# Side-chain preferences of a nanobody against a KTSC domain

The target was a KTSC domain-containing protein from Alphaproteobacteria. Its site combined a strand open to backbone pairing, adjoining loops and an alanine-rich helical face.

Target sequence: MPPVSSTAIGYVAFNNKLQTLTITFRKRGRYTYYGISQEVFAAFLAASSKGRFFNFSIKDSYEYTRA

Starting nanobody (VHH) sequence: QVQLVESGGGLVQAGGSLRLSCAASGLTDDNYLMAWFRRAPGKEREFVAAIFWSTGSAYYADSVKGRFTISRDHAKNTVSLQMNSLRPEDTAVYYCAAIDLNDLRIDDGDLLAAYWGQGTRVTVSA

A model of the two together, with the target as the first chain:
């Protein structure tokens, strides 16, 4: 289960054609979320807390795999 | 090669307005996020505003919402930032960025694959 904390995110990759958002949490591993639109990703980038945005808007709203 | 050139910076009094422009060349398709970032003396570069090149949908940092407006002119290959109600804390070098949405990577807050302009200085005096 991805962490709730905002301080855990180290690396982020986005591919618009595939609609994939890959997040590497510093202490918890790598998760790839599917169906992430460019609009959702832009809002993630603009958020003052990316961890909080992830927890409220992405974590439970999109399918994912764990690496 | 994507190239970005900013202009429009200058000195302005608090409460005033300024319009920045970014001329883009070499964009290979419409799949870019165009953005403005700024760096104040002694601080890390911070996000200001972004606009999708293809659709014109815009996003803003909380600190500038309601005061700044990002726009793009697809025909002229330009992105603009209208800055109203300026405050001394808006003083910074402003950078235009182009980010390929099919290969976007961020390492610990740093955009790894973005194209950057040289920057334009904005000074807001009390």

Residues are numbered sequentially along each chain, without an antibody scheme. The binder's CDR3 loop ran along target Gly10 to Lys17, while CDR2 and framework Phe47 met the target helix between Gln38 and Ala46. All structures and outcomes were computed, and none was tested experimentally.

## Round 1: L104V

Binder Leu104 lay against target Phe14 and Phe41 and paired with the Phe14 backbone. With valine, the model judged binding far more likely, and this became the best design so far. Val104 kept the same contacts, so its shorter, β-branched side chain may simply have suited the strand pairing better.

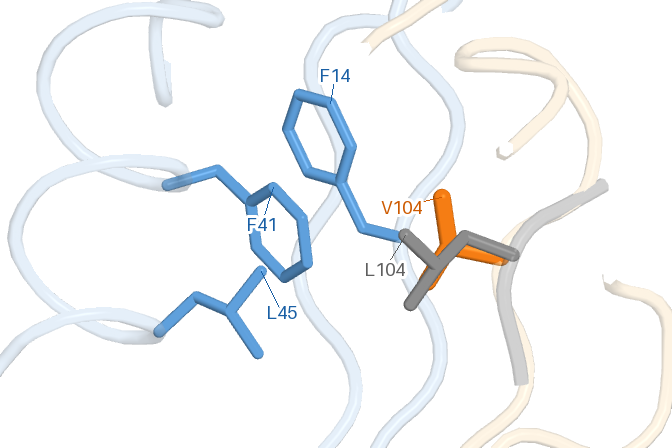
L104V beside target Phe14, Phe41 and Leu45, with the old side chain gray, the new one orange and target residues blue. Here and below, any dashes link polar atoms that lie close in one sampled model; a bond that most other predictions lack is treated as absent in the text.

## Round 2: L101Q

Binder Leu101 touched target Asn16 and hydrogen-bonded to its backbone. Glutamine made binding less likely by the model and was dropped. The binder shifted, and Gln101 instead paired with target Phe14 and rested against it and Phe41. A polar amide may have been a poor match for this aromatic patch.

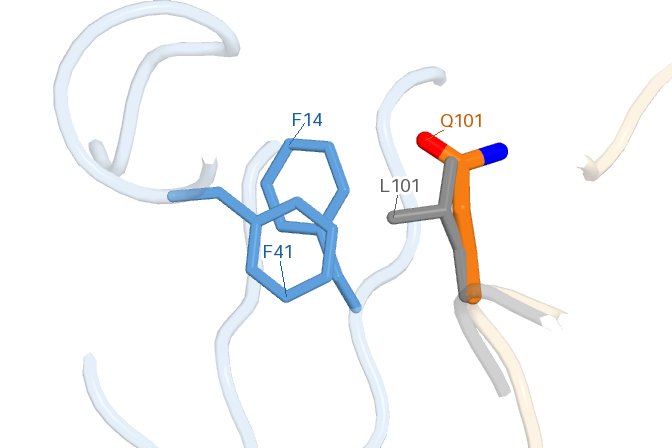
L101Q near target Phe14 and Phe41, with the old binder superimposed on the new pose.

## Round 3: F52N and I99F

Binder Phe52 covered target Gln38, Glu39 and Ala42, while binder Ile99 grazed target Leu45. The variant was predicted to be far less likely to bind. It could not be placed reliably, leaving lost nonpolar cover at 52 and added bulk at 99 as possible causes.

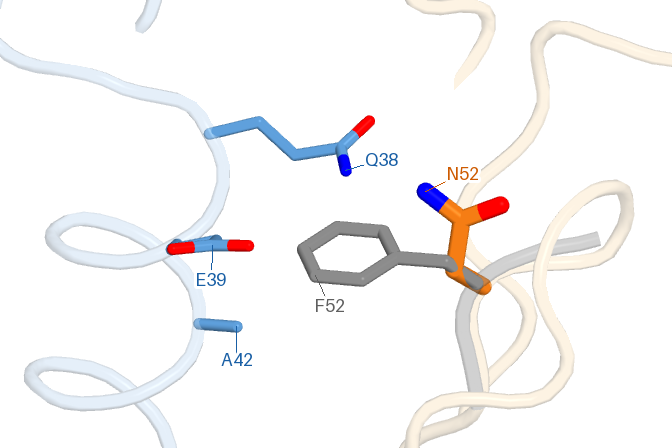
F52N with target Gln38, Glu39 and Ala42.

## Round 4: F52Y

This substitution added a hydroxyl to binder Phe52, which lay on target Gln38, Glu39 and Ala42. Modelled binding became far less likely, so phenylalanine stayed. Tyr52 kept those neighbours and hydrogen-bonded to the Gln38 and Glu39 backbones, but binder Tyr59 left target Ala43. The new bonds perhaps failed to repay the cost of burying a hydroxyl.

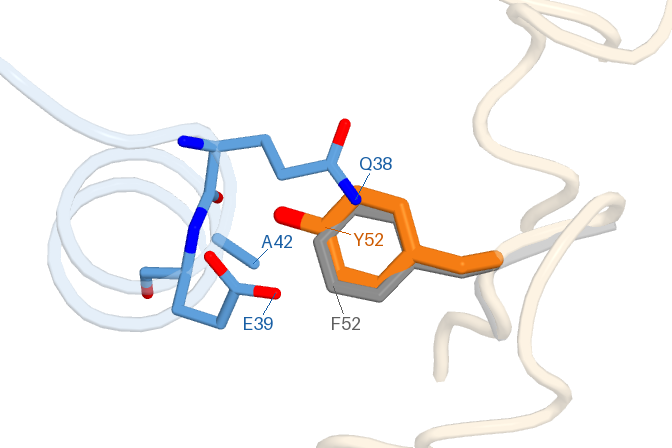
F52Y against target Gln38, Glu39 and Ala42.

## Round 5: D29L and A113N

Neither Asp29 nor Ala113 of the binder touched the target consistently. Replacing both gave a design more likely to bind, by the model, and both substitutions were carried forward. The new residues also lacked steady contacts, and target Asn16 lost its hydrogen bond to binder Asn31 and its packing with binder Leu101. The contacts did not explain the gain.

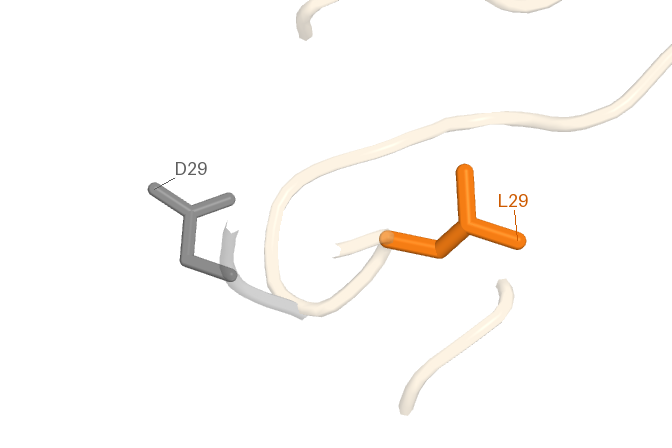
D29L, with the old binder superimposed on the new pose and no target residue near enough to draw.

## Round 6: L101F and I106R

Binder Leu101 and Ile106 paired with the backbones of target Asn16 and Val12, respectively. The model rated this variant far less likely to bind and found no dependable arrangement. A charge near the target's hydrophobic Val12 and Leu45 was a plausible cause, although the larger ring at 101 could have contributed.

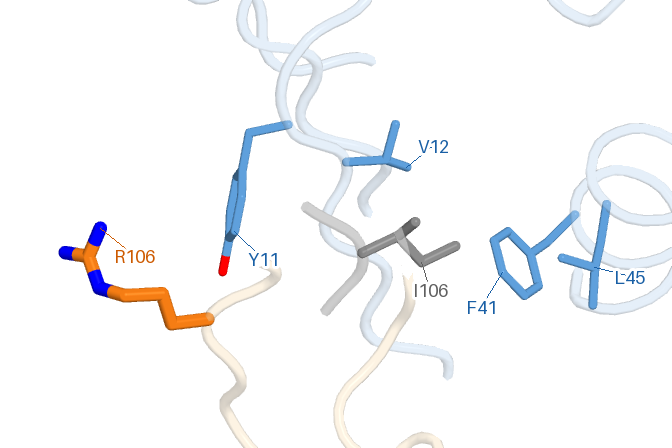
I106R near target Tyr11, Val12, Phe41 and Leu45, with the variant superimposed on the earlier pose.

## Round 7: F52Y

Tyrosine was tried again in the updated binder, where Phe52 still met target Gln38, Glu39 and Ala42. Once more, predicted binding was far less likely. Tyr52 now touched Gln38 and Ala42 and bonded to their backbones, reinforcing the inference that a polar group was unwelcome here even when it found partners.

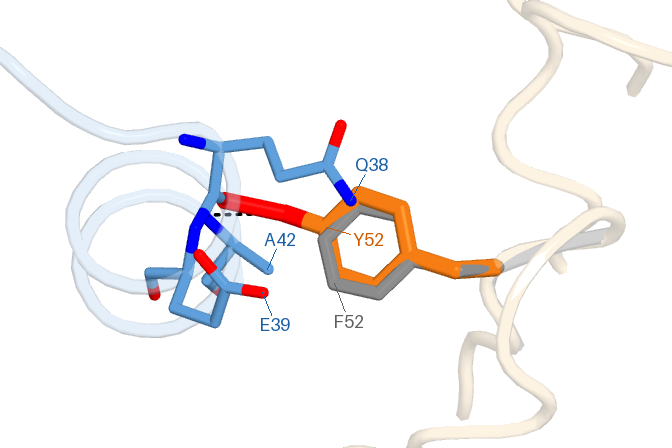
F52Y beside target Gln38, Glu39 and Ala42.

## Round 8: Y59F

Binder Tyr59, resting on target Ala42 and Ala43, lost its hydroxyl. The computed likelihood of binding hardly moved, and tyrosine was retained. Phe59 covered both alanines and reached target Glu39, suggesting that the ring mattered more than the hydroxyl.

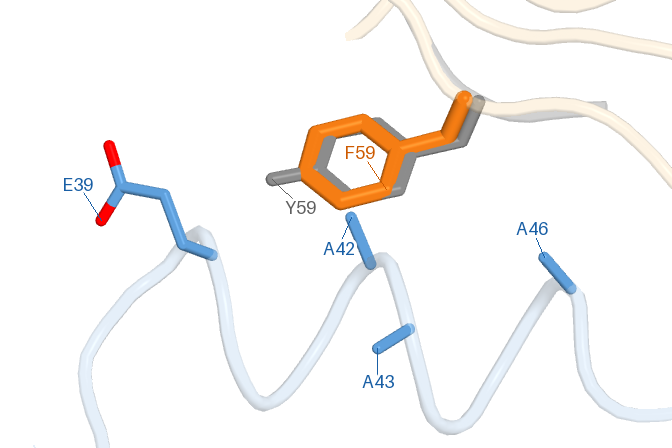
Y59F with target Glu39, Ala42, Ala43 and Ala46.

## Round 9: L101N and N102E

Binder Leu101 paired with target Asn16, while binder Asn102 hydrogen-bonded to target Asn15 and the Lys17 backbone. Together the substitutions left the design far less likely to bind in the model. Asn101 kept the pairing and Glu102 the Asn15 bond, but Glu102 only leaned on Lys17. Either that lost hydrogen bond or polarity at 101 might have been responsible.

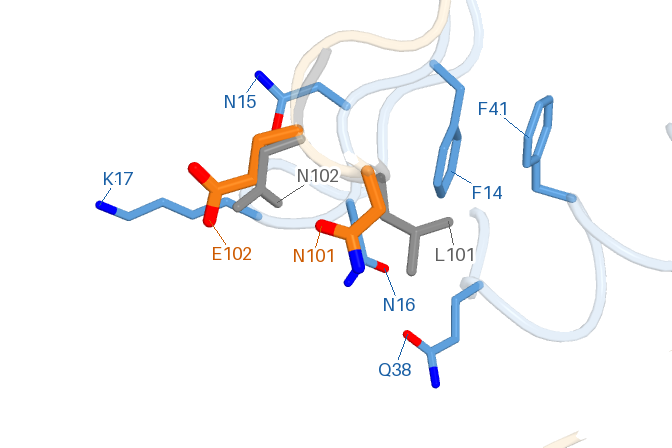
L101N and N102E among target Phe14, Asn15, Asn16 and Lys17.

## Round 10: I106L and D107N

Binder Ile106 paired with target Val12, and binder Asp107 lay against target Tyr11. By the model, the variant was about as likely to bind, and it was not adopted. Leu106 kept the pairing and nestled against target Val12, Phe41 and Leu45, whereas Asn107 only brushed target Gly10 and Tyr11. Another aliphatic residue seemed acceptable at 106, though opposing effects could have cancelled.

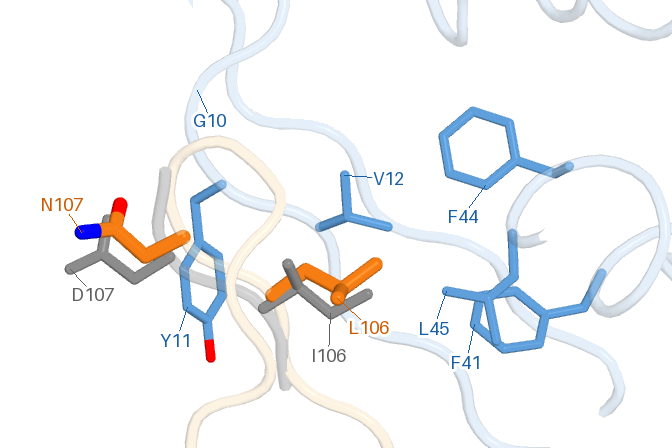
I106L and D107N near target Gly10, Tyr11, Val12, Phe41 and Leu45.

## Round 11: L101I and D107Y

Binder Leu101 bonded to the backbone of target Asn16, and binder Asp107 touched target Tyr11. The prediction was essentially unchanged, so the best design so far stood. Ile101 kept the bond and packed against Asn16, while Tyr107 stayed on Tyr11. Position 101 apparently accepted a similar hydrophobic residue, and 107 did not seem to need its charge.

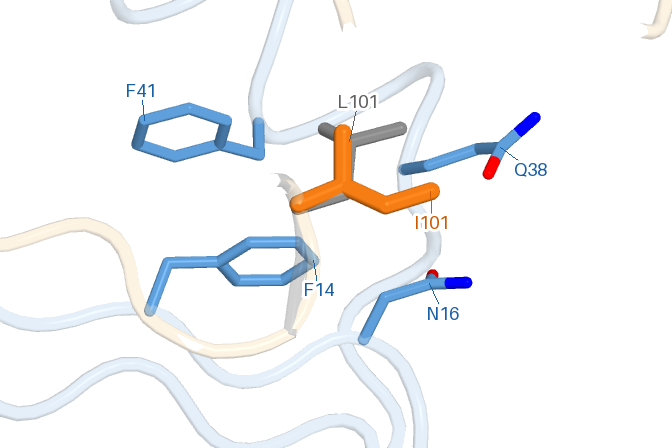
L101I with target Phe14, Asn16, Gln38 and Phe41.

## Round 12: R105T and I106Q

Binder Arg105 lay on target Tyr11, next to the pairing of binder Ile106 with target Val12. Binding became far less likely, according to the model. Both contacts survived and so offered no explanation. Polarity at 106 would fit rounds 6 and 10, but the loss of arginine could not be excluded as the cause.

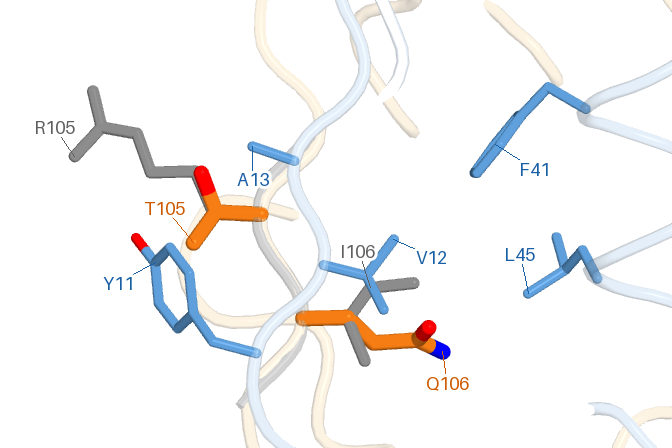
R105T and I106Q beside target Tyr11, Val12, Phe41 and Leu45.

## Round 13: D108K and L112K

Binder Asp108 paired with target Gly10 and formed a salt bridge with target Arg26, while binder Leu112 skimmed target Tyr11. The lysines made binding neither more nor less likely in the model and were not kept. Lys108 preserved only the backbone bond, and Lys112 had no lasting contact. The salt bridge thus appeared dispensable.

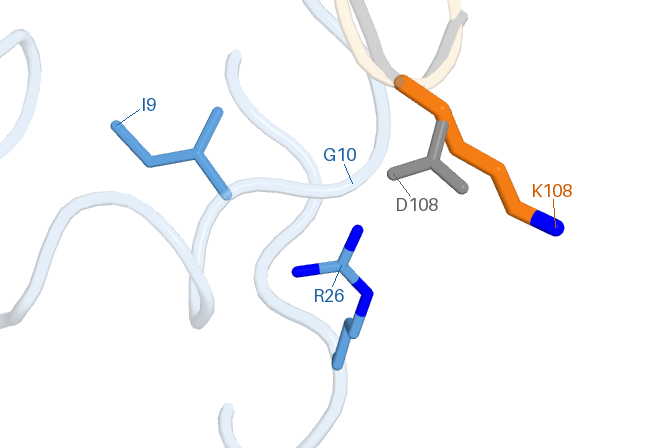
D108K near target Ile9, Gly10 and Arg26.

## Round 14: F52I and D103N

Binder Phe52 sat on target Gln38, Glu39 and Ala42, and binder Asp103 scarcely reached target Phe14. The model found this variant more likely to bind, making it the best design so far. Ile52 kept Gln38 and Glu39, Asn103 remained peripheral, and binder Leu101 settled against target Phe14, Gln38 and Phe41. A smaller nonpolar residue at 52 may have made room for Leu101, although removing the charge at 103 could also have helped.

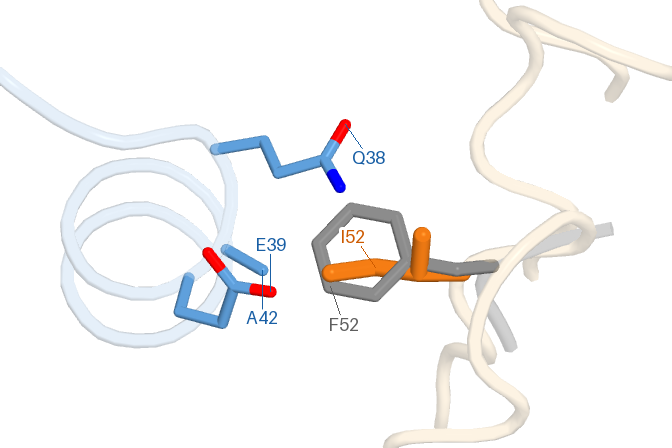
F52I against target Gln38, Glu39 and Ala42.

## Round 15: Y59H and D108S

Binder Tyr59 covered target Ala42 and Ala43, while binder Asp108 engaged target Gly10 and Arg26. Predicted binding stayed about as likely, and neither substitution was retained. His59 touched both alanines and target Glu39, and Ser108 kept the backbone bond without the salt bridge, consistent with the tolerance seen earlier at both positions.

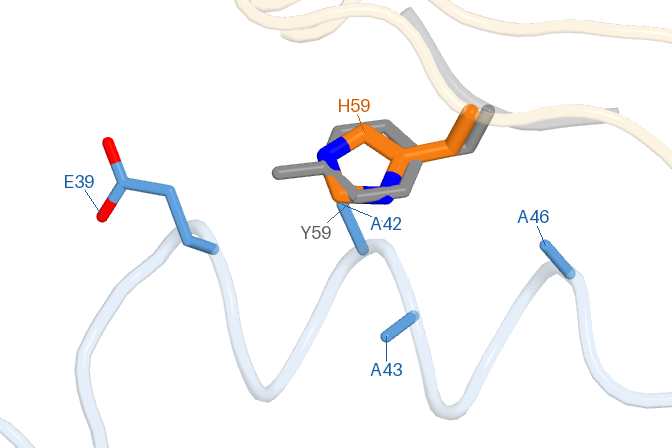
Y59H with target Glu39, Ala42, Ala43 and Ala46.

## Round 16: L33A and T55S

Binder Leu33 lightly touched target Ala42 and Leu45, as binder Thr55 did target Gln38 and Glu39. Shortening both made little difference to the modelled likelihood of binding, and the variant was set aside. Ala33 had no regular contact and Ser55 just reached Glu39, suggesting that both positions were marginal.

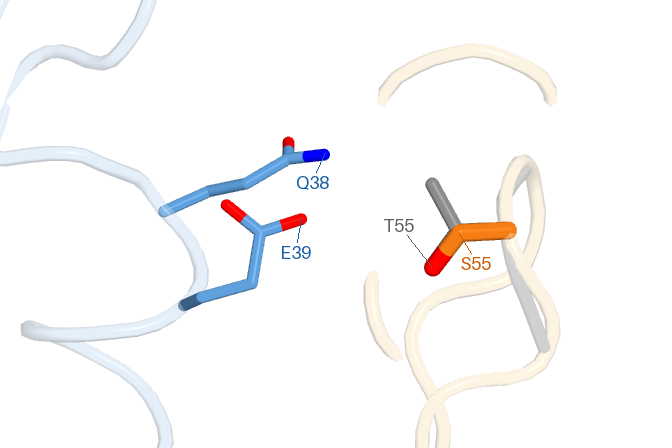
T55S beside target Gln38 and Glu39.

## The final design and the target's preferences

The best design overall came from round 14 and carried D29L, F52I, D103N, L104V and A113N. By the model, it was far more likely to bind than the start, with a confidently predicted interface.

Final sequence: QVQLVESGGGLVQAGGSLRLSCAASGLTLDNYLMAWFRRAPGKEREFVAAIIWSTGSAYYADSVKGRFTISRDHAKNTVSLQMNSLRPEDTAVYYCAAIDLNNVRIDDGDLLNAYWGQGTRVTVSA

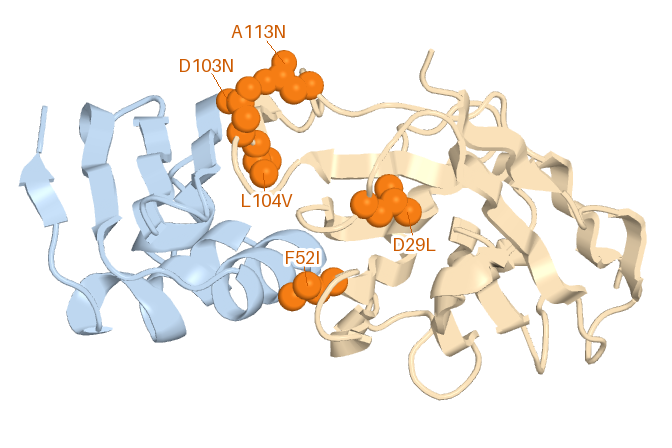
The final complex, with the target pale blue, the binder pale orange and side chains that differ from the start as orange spheres.

The predictions favored a CDR3 whose backbone at 101, 104, 106 and 108 paired with target Asn16, Phe14, Val12 and Gly10. Along it, they preferred aliphatic side chains: valine over leucine at 104, and leucine or isoleucine at 101 and 106. Against the target helix, they favored a nonpolar residue at binder position 52, with Phe47 and any of the tested rings at 59 completing the cover. Binder positions 107 and 108 tolerated varied side chains.

They disfavored tyrosine at 52 and glutamine at 101, each tested alone. Paired substitutions also argued, less directly, against asparagine at either position and polar or charged residues at 106, and for leaving binder Asn102 and Arg105 in place.